Two Helices Against a cAMP-Binding Domain: A Walk Through One Binder Design Run

Our target is the cAMP-binding domain of CRP, or of a regulatory subunit of the cAMP-dependent protein kinases.

Target sequence: MIEQLRDIPLFSALSNDSWHELSHYMVLVQYPKGTTIIYADKVEPYFYILQSGIARAYIDGENQQITFWFGESGAVLFSFNSYINNSPGYENIELLTNSALTRIKLTDLFLLYQQNLEIANWGRKIAEQELIATERRLIDRAFKGAAARYHEFAAQSPELIKRVALKHIASYLGVTQVTLSRIRGAYK

Starting binder, the first reference: MTDNEYFDRMRRRAQALYGFVVELLDEVDASGDDSEEGRNLRIDLEYDRKKLDTVLVWIDREQEIVNQ

Backbone model:
């Protein structure tokens, strides 16, 4: 089960020795659809890797949730502010399917960063990806219309289009479900 | 590239994005839009600002560590 994670892209830069050091701290968990595994305003103690399932990240707006990210198999799920500052985070992460995950205590992960430069560099790339994702989100909001964002999302994430409820896709794109249906229909 | 050059590049990138978010927030505030949609846009942009602030904290801490 844990050894099957070895081959996912997340770990491709790790040597086998670093993989085995990291894998000692991995715990397999399963949660049903609808579980919130990361809560806003909590200090979250775990770093998760999604083995199977779909997750979304969202924040609470006025009278609506604002979905800004989806995760598929191989995605990392964590509270960024808990990871960086050991402080309450800003977003929720919810499982949209029955899901299998691997979790690692953040304190164990931070100890490994002090002891293994290859694992520390791996952790640095995870934090760098948060900057890259934020950049892409801001650029897309500023310069792309909803139809363009839908078509790019569909091209990059065809399995999400098939499996995620229309309401969450609409939230992610910043449109109503009616507008999303119109966009999808107009492309036929 | 040295660790310091890496973190200096990441800081410049994060600072540019932070400045862009501040400009967008200023535009929202200047628009006078007090609708639900305008308030939700502000909430969304504030989240991005908080995330970028956390990135900048991470960069400063990591750079301090490599300079020990």
């Amino acid at each position: 089960m844990i050894e099957q994670l070895r081959d996912i892209p997340l770990f491709s830069a790790l040597s086998n020795d670093s993989w085995h050091e990291l894998s000692h701290y991995m715990v397999l968990v399963q949660y049903p659809k609808g579980t919130t595994i990361i809560y806003a305003d909590k200090v979250e103690p775990y770093f998760y890797i999604l083995q199977s399932g779909i997750a979304r990240a969202y924040i609470d707006g006025e009278n609506q949730q604002i979905t800004f990210w989806f995760g598929e198999s191989g995605a990392v799920l964590f509270s960024f502010n808990s990871y960086i500052n050991n402080s309450p985070g800003y977003e929720n992460i919810e499982l949209l399917t029955n899901s299998a995950l691997t979790r690692i205590k953040l304190t164990d992960l931070f100890l490994l960063y002090q002891q293994n430069l290859e694992i520390a560099n791996w952790g640095r790339k995870i934090a760098e990806q948060e900057l890259i994702a934020t950049e892409r989100r801001l650029i897309d909001r500023a310069f792309k219309g909803a139809a363009a964002r839908y078509h790019e999302f569909a091209a990059q994430s065809p399995e999400l289009i098939k499996r995620v409820a229309l309401k969450h896709i609409a939230s992610y794109l910043g449109v109503t479900q009616v507008t999303l249906s119109r966009i999808r229909g107009a492309y036929k | 590239m040295t660790d310091n050059e890496y973190f200096d590049r990441m800081r410049r990138r994060a600072q540019a994005l932070y400045g862009f978010v501040v400009e967008l927030l200023d535009e929202v505030d200047a628009s006078g839009d007090d609708s639900e949609e305008g308030r939700n846009l502000r909430i969304d942009l504030e989240y991005d600002r908080k995330k970028l602030d956390t990135v900048l904290v991470w960069i400063d801490r990591e750079q301090e560590i490599v300079n020990q």

Every structure and every effect on binding described here was computed from models, and none has been tested at the bench.

The first mutant carried F7L + Y47W and was predicted to diminish binding strongly. Phe7, in the binder's first helix, had rested against the target's Arg124, and Leu7 held no lasting contact there. Tyr47, in the second helix, had touched the target's Ile59, Phe68, Tyr90 and Glu91; Trp47 kept the first three and lost Glu91. One inference is that an aromatic ring suits the positively charged Arg124 better than leucine does, though the pair does not separate the two effects. The reference stayed as it was.

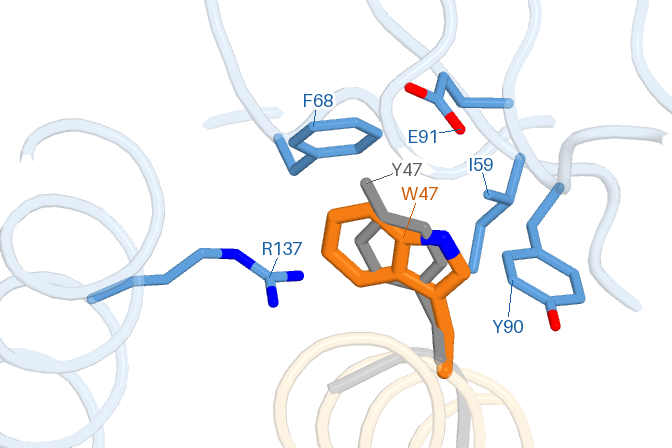
Close-up of Y47W, with the old side chain in gray, the new one in orange and target residues including Ile59, Phe68, Tyr90 and Glu91 in blue. Only one of the repeated predictions is pictured each time, with dashes for its possible hydrogen bonds; a bond that most other predictions lack is treated as absent in the text.

Next came A14L + R61E, again on the starting binder, and again binding was predicted to diminish strongly. Ala14, in helix 1, sat against the target's Leu131, and Leu14 still did. Arg61, near the end of helix 2, had hydrogen-bonded to the backbone of the target's Ile84, and Glu61 made no stable contact at all. The lost hydrogen bond probably hurt, but the bulkier Leu14 may have hurt too. Neither substitution was kept.

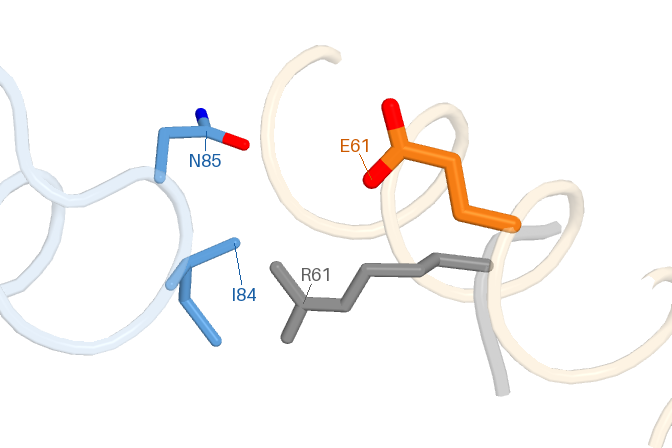
Close-up of R61E beside the target's Ile84 and Asn85.

The mutant L17D + K51R was also predicted to diminish binding strongly. In the reference, Leu17 of helix 1 lay against the target's Glu135, while Lys51 of helix 2 touched Phe80 and formed a salt bridge with Glu130. The model could not place this mutant reliably, so its new contacts cannot be read. Asp17 would bring a negative charge towards the negative Glu135, a likely problem, whereas K51R keeps the positive charge. Still, the two were never separated, and the reference did not change.

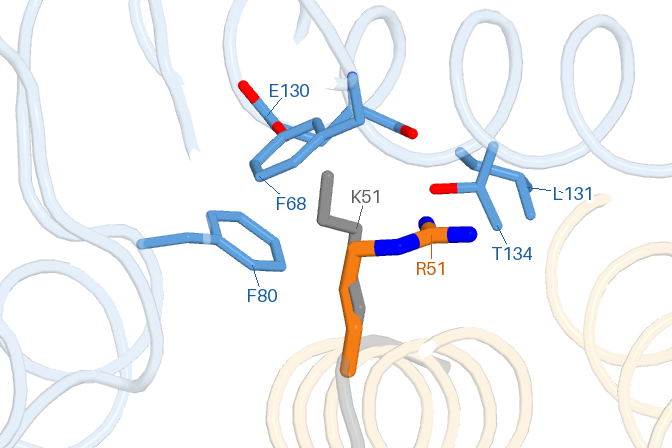
Close-up of K51R, the variant laid onto the earlier design's pose, with the target's Phe80, Glu130, Leu131 and Thr134 among the residues drawn.

With L41M + K51S, predicted binding was about the same. Leu41, in helix 2, had only grazed the target's Arg141, and Met41 lost even that. Ser51 gave up the salt bridge to Glu130 and kept just light contact with Phe80 and Thr134. Elsewhere, the binder's Val57 gained contact with the target's Ile84. The salt bridge from Lys51 therefore seems to have contributed little, unless a gain elsewhere hid its loss. The reference was retained.

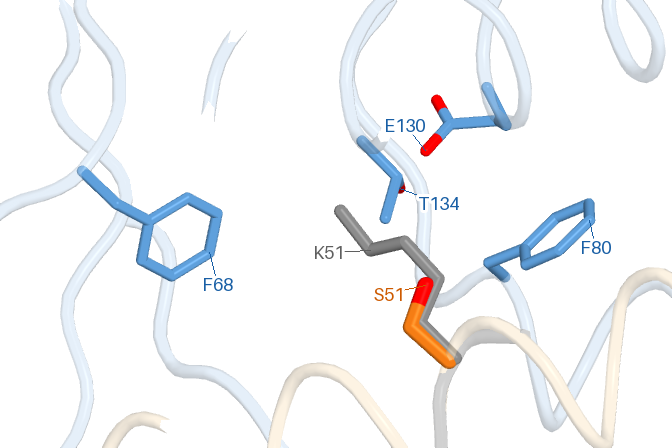
Close-up of K51S near the target's Phe80, Glu130 and Thr134.

R13T + V55Y was predicted to diminish binding strongly. Arg13, in helix 1, had formed a salt bridge with the target's Glu135; Thr13 touched Leu131 instead. In helix 2, Tyr55 kept Val55's contacts with Phe80 and Leu131, and added Glu130 and a hydrogen bond to the backbone of Leu131. More contacts at position 55 did not mean better predicted binding. Losing a positive charge opposite Glu135 is one plausible cause, and the larger side chain at 55 is another. Neither substitution went forward.

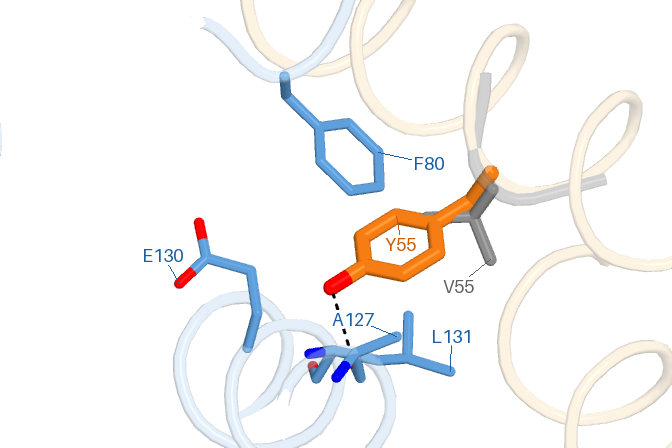
Close-up of V55Y with the target's Phe80, Ala127, Glu130 and Leu131.

Position 13 came up again in R13Y + D44S, and this time predicted binding was essentially unchanged. Tyr13 still reached Glu135, now through a hydrogen bond, and also touched Leu131. Asp44, in helix 2, had made salt bridges with the target's Arg137 and Arg141 and contacted Ile66. Ser44 made only faint contact with Ile66, Phe68 and Arg141. The polar, aromatic Tyr13 may be a fair stand-in for arginine, and the charge at 44 looks dispensable, at least in this pairing. The starting binder remained the reference.

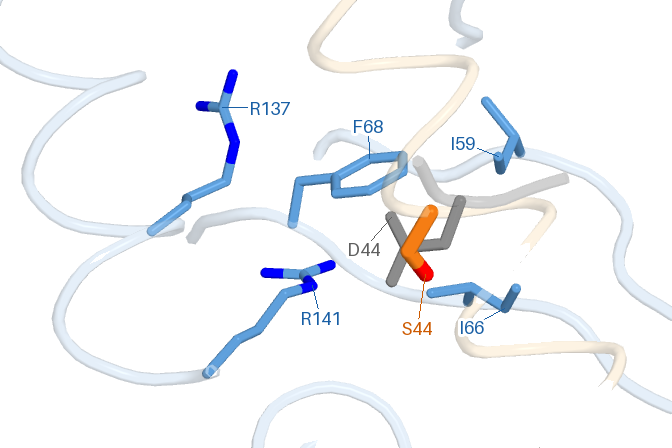
Close-up of D44S with the target's Ile66, Phe68, Arg137 and Arg141 among the residues drawn.

The mutant E36D + L52V was likewise predicted to leave binding about where it was. At the start of helix 2, Asp36 kept the hydrogen bond that Glu36 had made to the target's Asn63. Further along, Val52 touched Thr134 more lightly than Leu52 had. Both substitutions shorten a side chain while preserving its character, acidic in one case and greasy in the other, which may be why so little changed. The reference held.

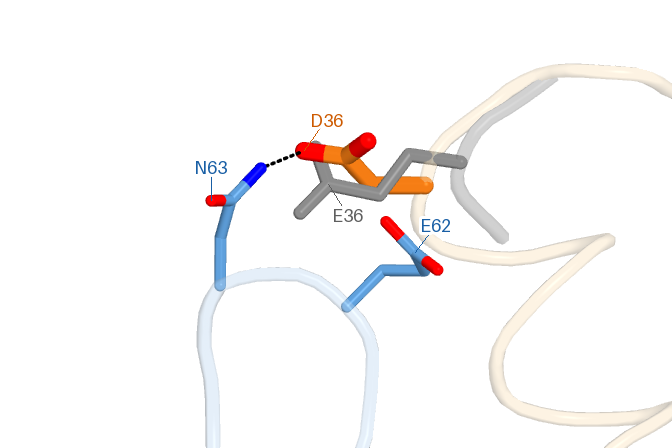
Close-up of E36D with the target's Glu62 and Asn63.

F7S was a single substitution, so its effect can be read directly: it was predicted to diminish binding. Ser7 lost the contact that Phe7 had made with the target's Arg124, and the binder's Thr54 also lost its contact with Asn81. A small polar side chain cannot replace the broad ring of phenylalanine. This supports a real role for Phe7, which stayed in the reference.

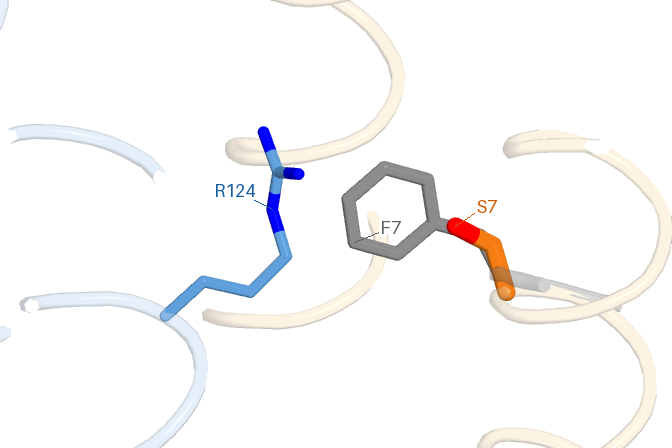
Close-up of F7S beside the target's Arg124.

K50A, also tested alone, was predicted to make no real difference. Lys50, in helix 2, had touched the target's Tyr90, and the much smaller Ala50 still did. The long, charged part of the lysine therefore appears to do little here. The substitution was not carried forward.

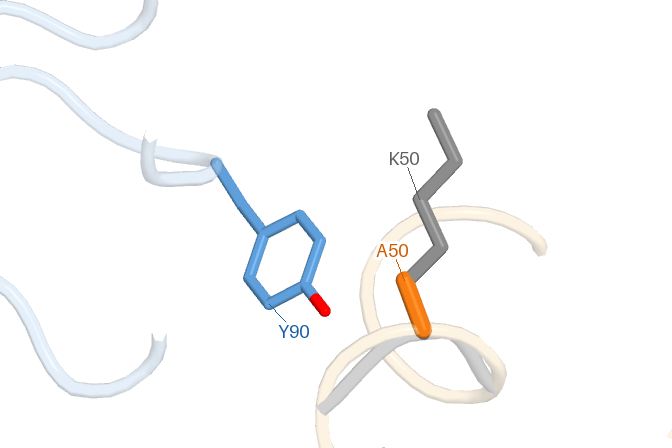
Close-up of K50A beside the target's Tyr90.

A14L + I43T was predicted to diminish binding strongly. Leu14 again kept its contact with the target's Leu131. In helix 2, Thr43 exchanged Ile43's contact with Gly61 for contacts with Ile59 and Ile66. Meanwhile the binder's Asp3 lost its salt bridge with Arg124, and Phe7 lost its contact with the same arginine. Leu14 has now appeared in two strongly weakened mutants, which hints that extra bulk at 14 is unwelcome, but each time it had a partner. The reference stood.

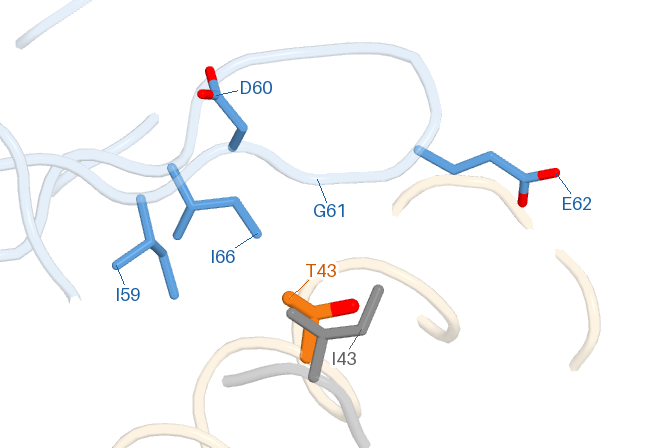
Close-up of I43T with the target's Ile59, Gly61, Glu62 and Ile66 among the residues drawn.

For L45F + L52Y, binding was predicted to diminish strongly. Leu45, in helix 2, had brushed the target's Leu138 and Arg141, and Phe45 did not hold on to either. Tyr52 made more contacts than Leu52 had, reaching Leu131, Thr134 and Leu138 and hydrogen-bonding to the backbone of Thr134. Yet Asp3 lost its salt bridge with Arg124, and Ala14 lost Leu131. Large aromatic side chains may have disturbed the fit, though which one mattered more is unknown. Both were dropped.

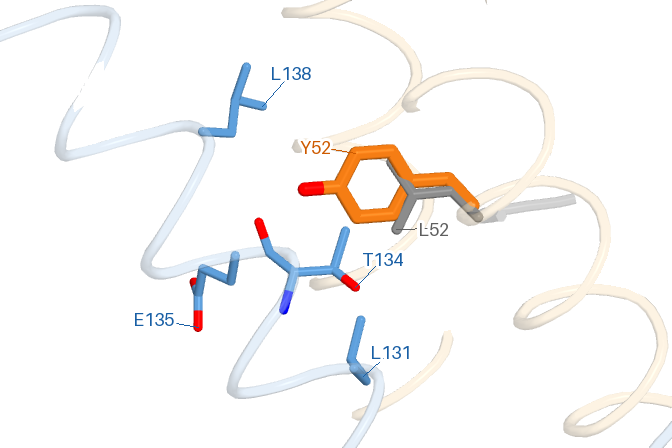
Close-up of L52Y with the target's Leu131, Thr134, Glu135 and Leu138.

V21I + R39F was predicted to diminish binding, though less severely. Ile21, in helix 1, kept Val21's contact with the target's Leu138. Arg39, early in helix 2, had made a salt bridge with the target's Glu62; Phe39 still touched that residue but could not pair with its charge. Glu36 also lost its contacts with Asn63. The greasy ring beside a negative charge is the likelier culprit, without being proven. The reference was unchanged.

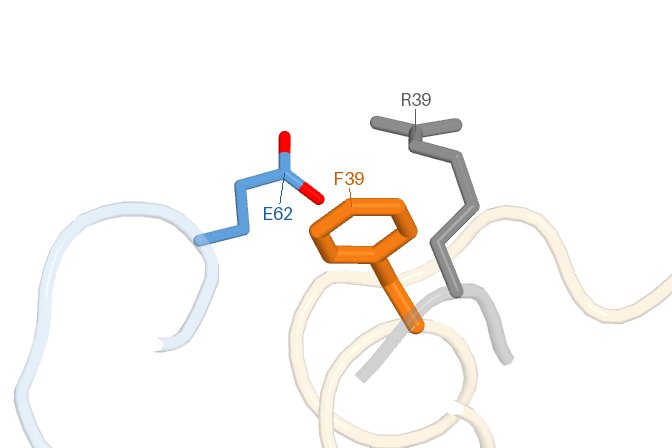
Close-up of R39F beside the target's Glu62.

D44Q, on its own, was predicted to boost binding. Gln44 gave up Asp44's salt bridges with the target's Arg137 and Arg141, but kept contact with Ile66 and hydrogen-bonded to Arg141. The contacts alone do not explain why this exchange should help. One inference is that an uncharged polar side chain suits a spot where greasy and charged target residues meet. D44Q was carried forward, and the binder containing it became the new reference.

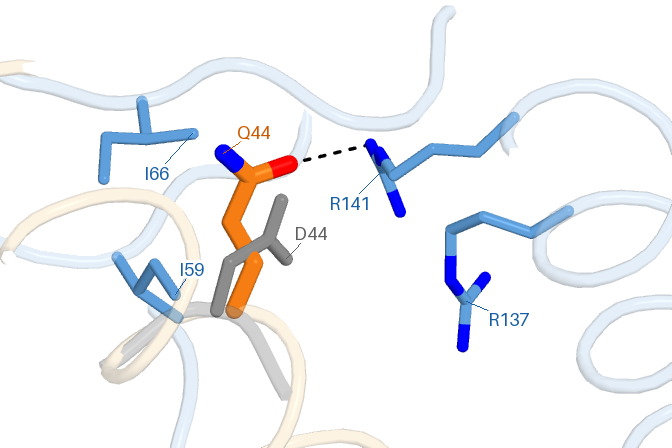
Close-up of D44Q with the target's Ile59, Ile66, Arg137 and Arg141.

Added to that reference, R39E + K50G was predicted to boost binding again. Glu39 lost the salt bridge with the target's Glu62 and now sat near a like charge. In return, its side chain hydrogen-bonded to Gln64 and to the backbone of Glu62 and Asn63. Gly50 had no side chain to offer, but its own backbone hydrogen-bonded to Tyr90. The new hydrogen bonds at 39 probably outweighed the charge clash, although the two substitutions were not separated. Both were kept, so the reference now held D44Q, R39E and K50G.

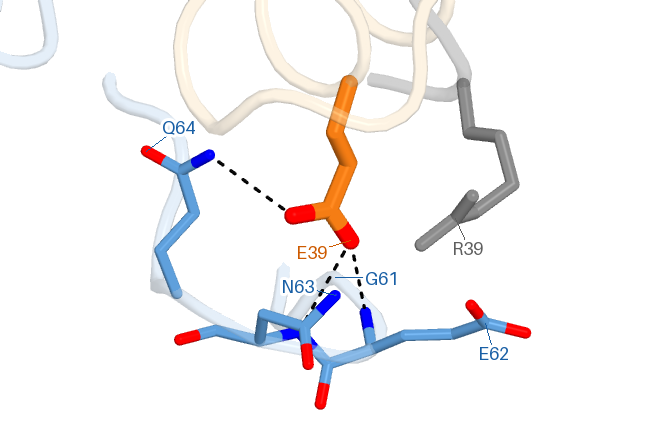
Close-up of R39E with the target's Gly61, Glu62, Asn63 and Gln64.

R61Q, tested alone on this reference, was predicted to leave binding about the same. Gln61 made the same hydrogen bond to the backbone of the target's Ile84 that Arg61 had made. What seems to matter here is a side chain that can form that bond, not a positive charge. The reference kept its arginine.

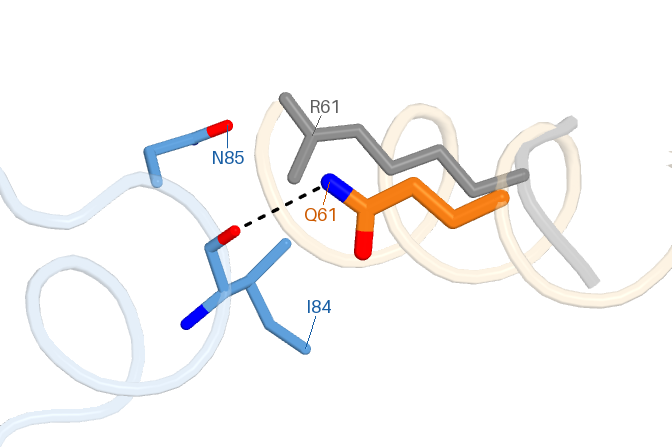
Close-up of R61Q beside the target's Ile84 and Asn85.

Y6L + L52M was predicted to diminish binding strongly. Tyr6, in helix 1, had touched the target's Arg124 and Glu128 and hydrogen-bonded to Glu128. Leu6 kept only the contact with Arg124, since leucine has no polar group to offer. Met52 moved from Thr134 to Leu131. A new hydrogen bond from the binder's Glu37 to the backbone of Thr176 did not make up the difference. The loss of the tyrosine's hydrogen bond is a reasonable explanation, with Met52 as a possible contributor.

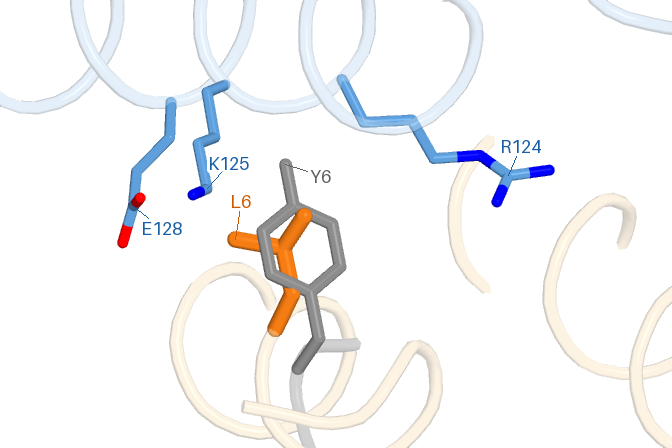
Close-up of Y6L, the old binder laid onto the new pose, with the target's Arg124, Lys125 and Glu128.

That was the last mutant, and the best design overall is the reference with D44Q, R39E and K50G. Compared with the starting binder, it is predicted to boost binding strongly.

Final binder: MTDNEYFDRMRRRAQALYGFVVELLDEVDASGDDSEEGENLRIQLEYDRGKLDTVLVWIDREQEIVNQ

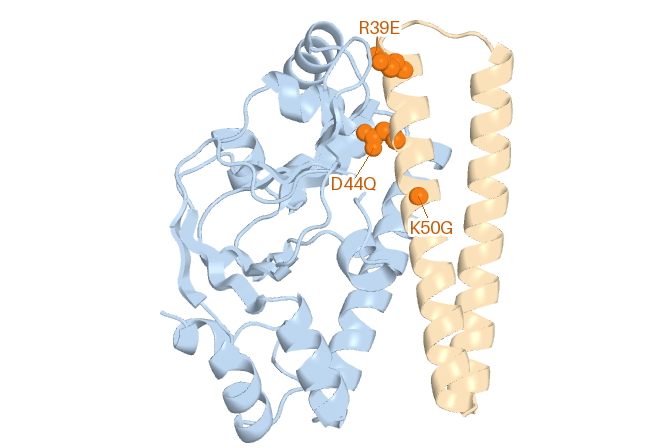
The whole final complex, with the target in pale blue, the binder in pale orange and the side chains that differ from the start as orange spheres.

So what does this target want from a binder? On helix 1, the predictions favor an aromatic residue at 7 beside the target's Arg124, the clearest single result on that helix. They also favor keeping Tyr6, which reaches Glu128, and a residue at 13 that can pair with Glu135: arginine, or apparently tyrosine. Position 14 seems best left small, and 17 greasy, though both rest on paired substitutions.

On helix 2, the predictions favor a polar, uncharged glutamine at 44, near Ile66 and Arg141. At 39 they favor a side chain that hydrogen-bonds along the loop from Glu62 to Gln64, and phenylalanine looks like a poor choice. Position 50 tolerates a very small residue beside Tyr90. Position 61 needs a hydrogen bond to the backbone of Ile84, which arginine and glutamine both supply and glutamate did not. At 52, leucine is the safe choice and valine was tolerated, while tyrosine and methionine appeared only in weakened mutants. Tyr47 and Val55 are also best left alone, since their replacements, always tested with a partner, came with strong predicted losses.

The broader lesson is to avoid counting contacts. Tyr55 and Tyr52 both gained them in mutants predicted to bind worse, while Gln44 gave up two salt bridges and was predicted to bind better.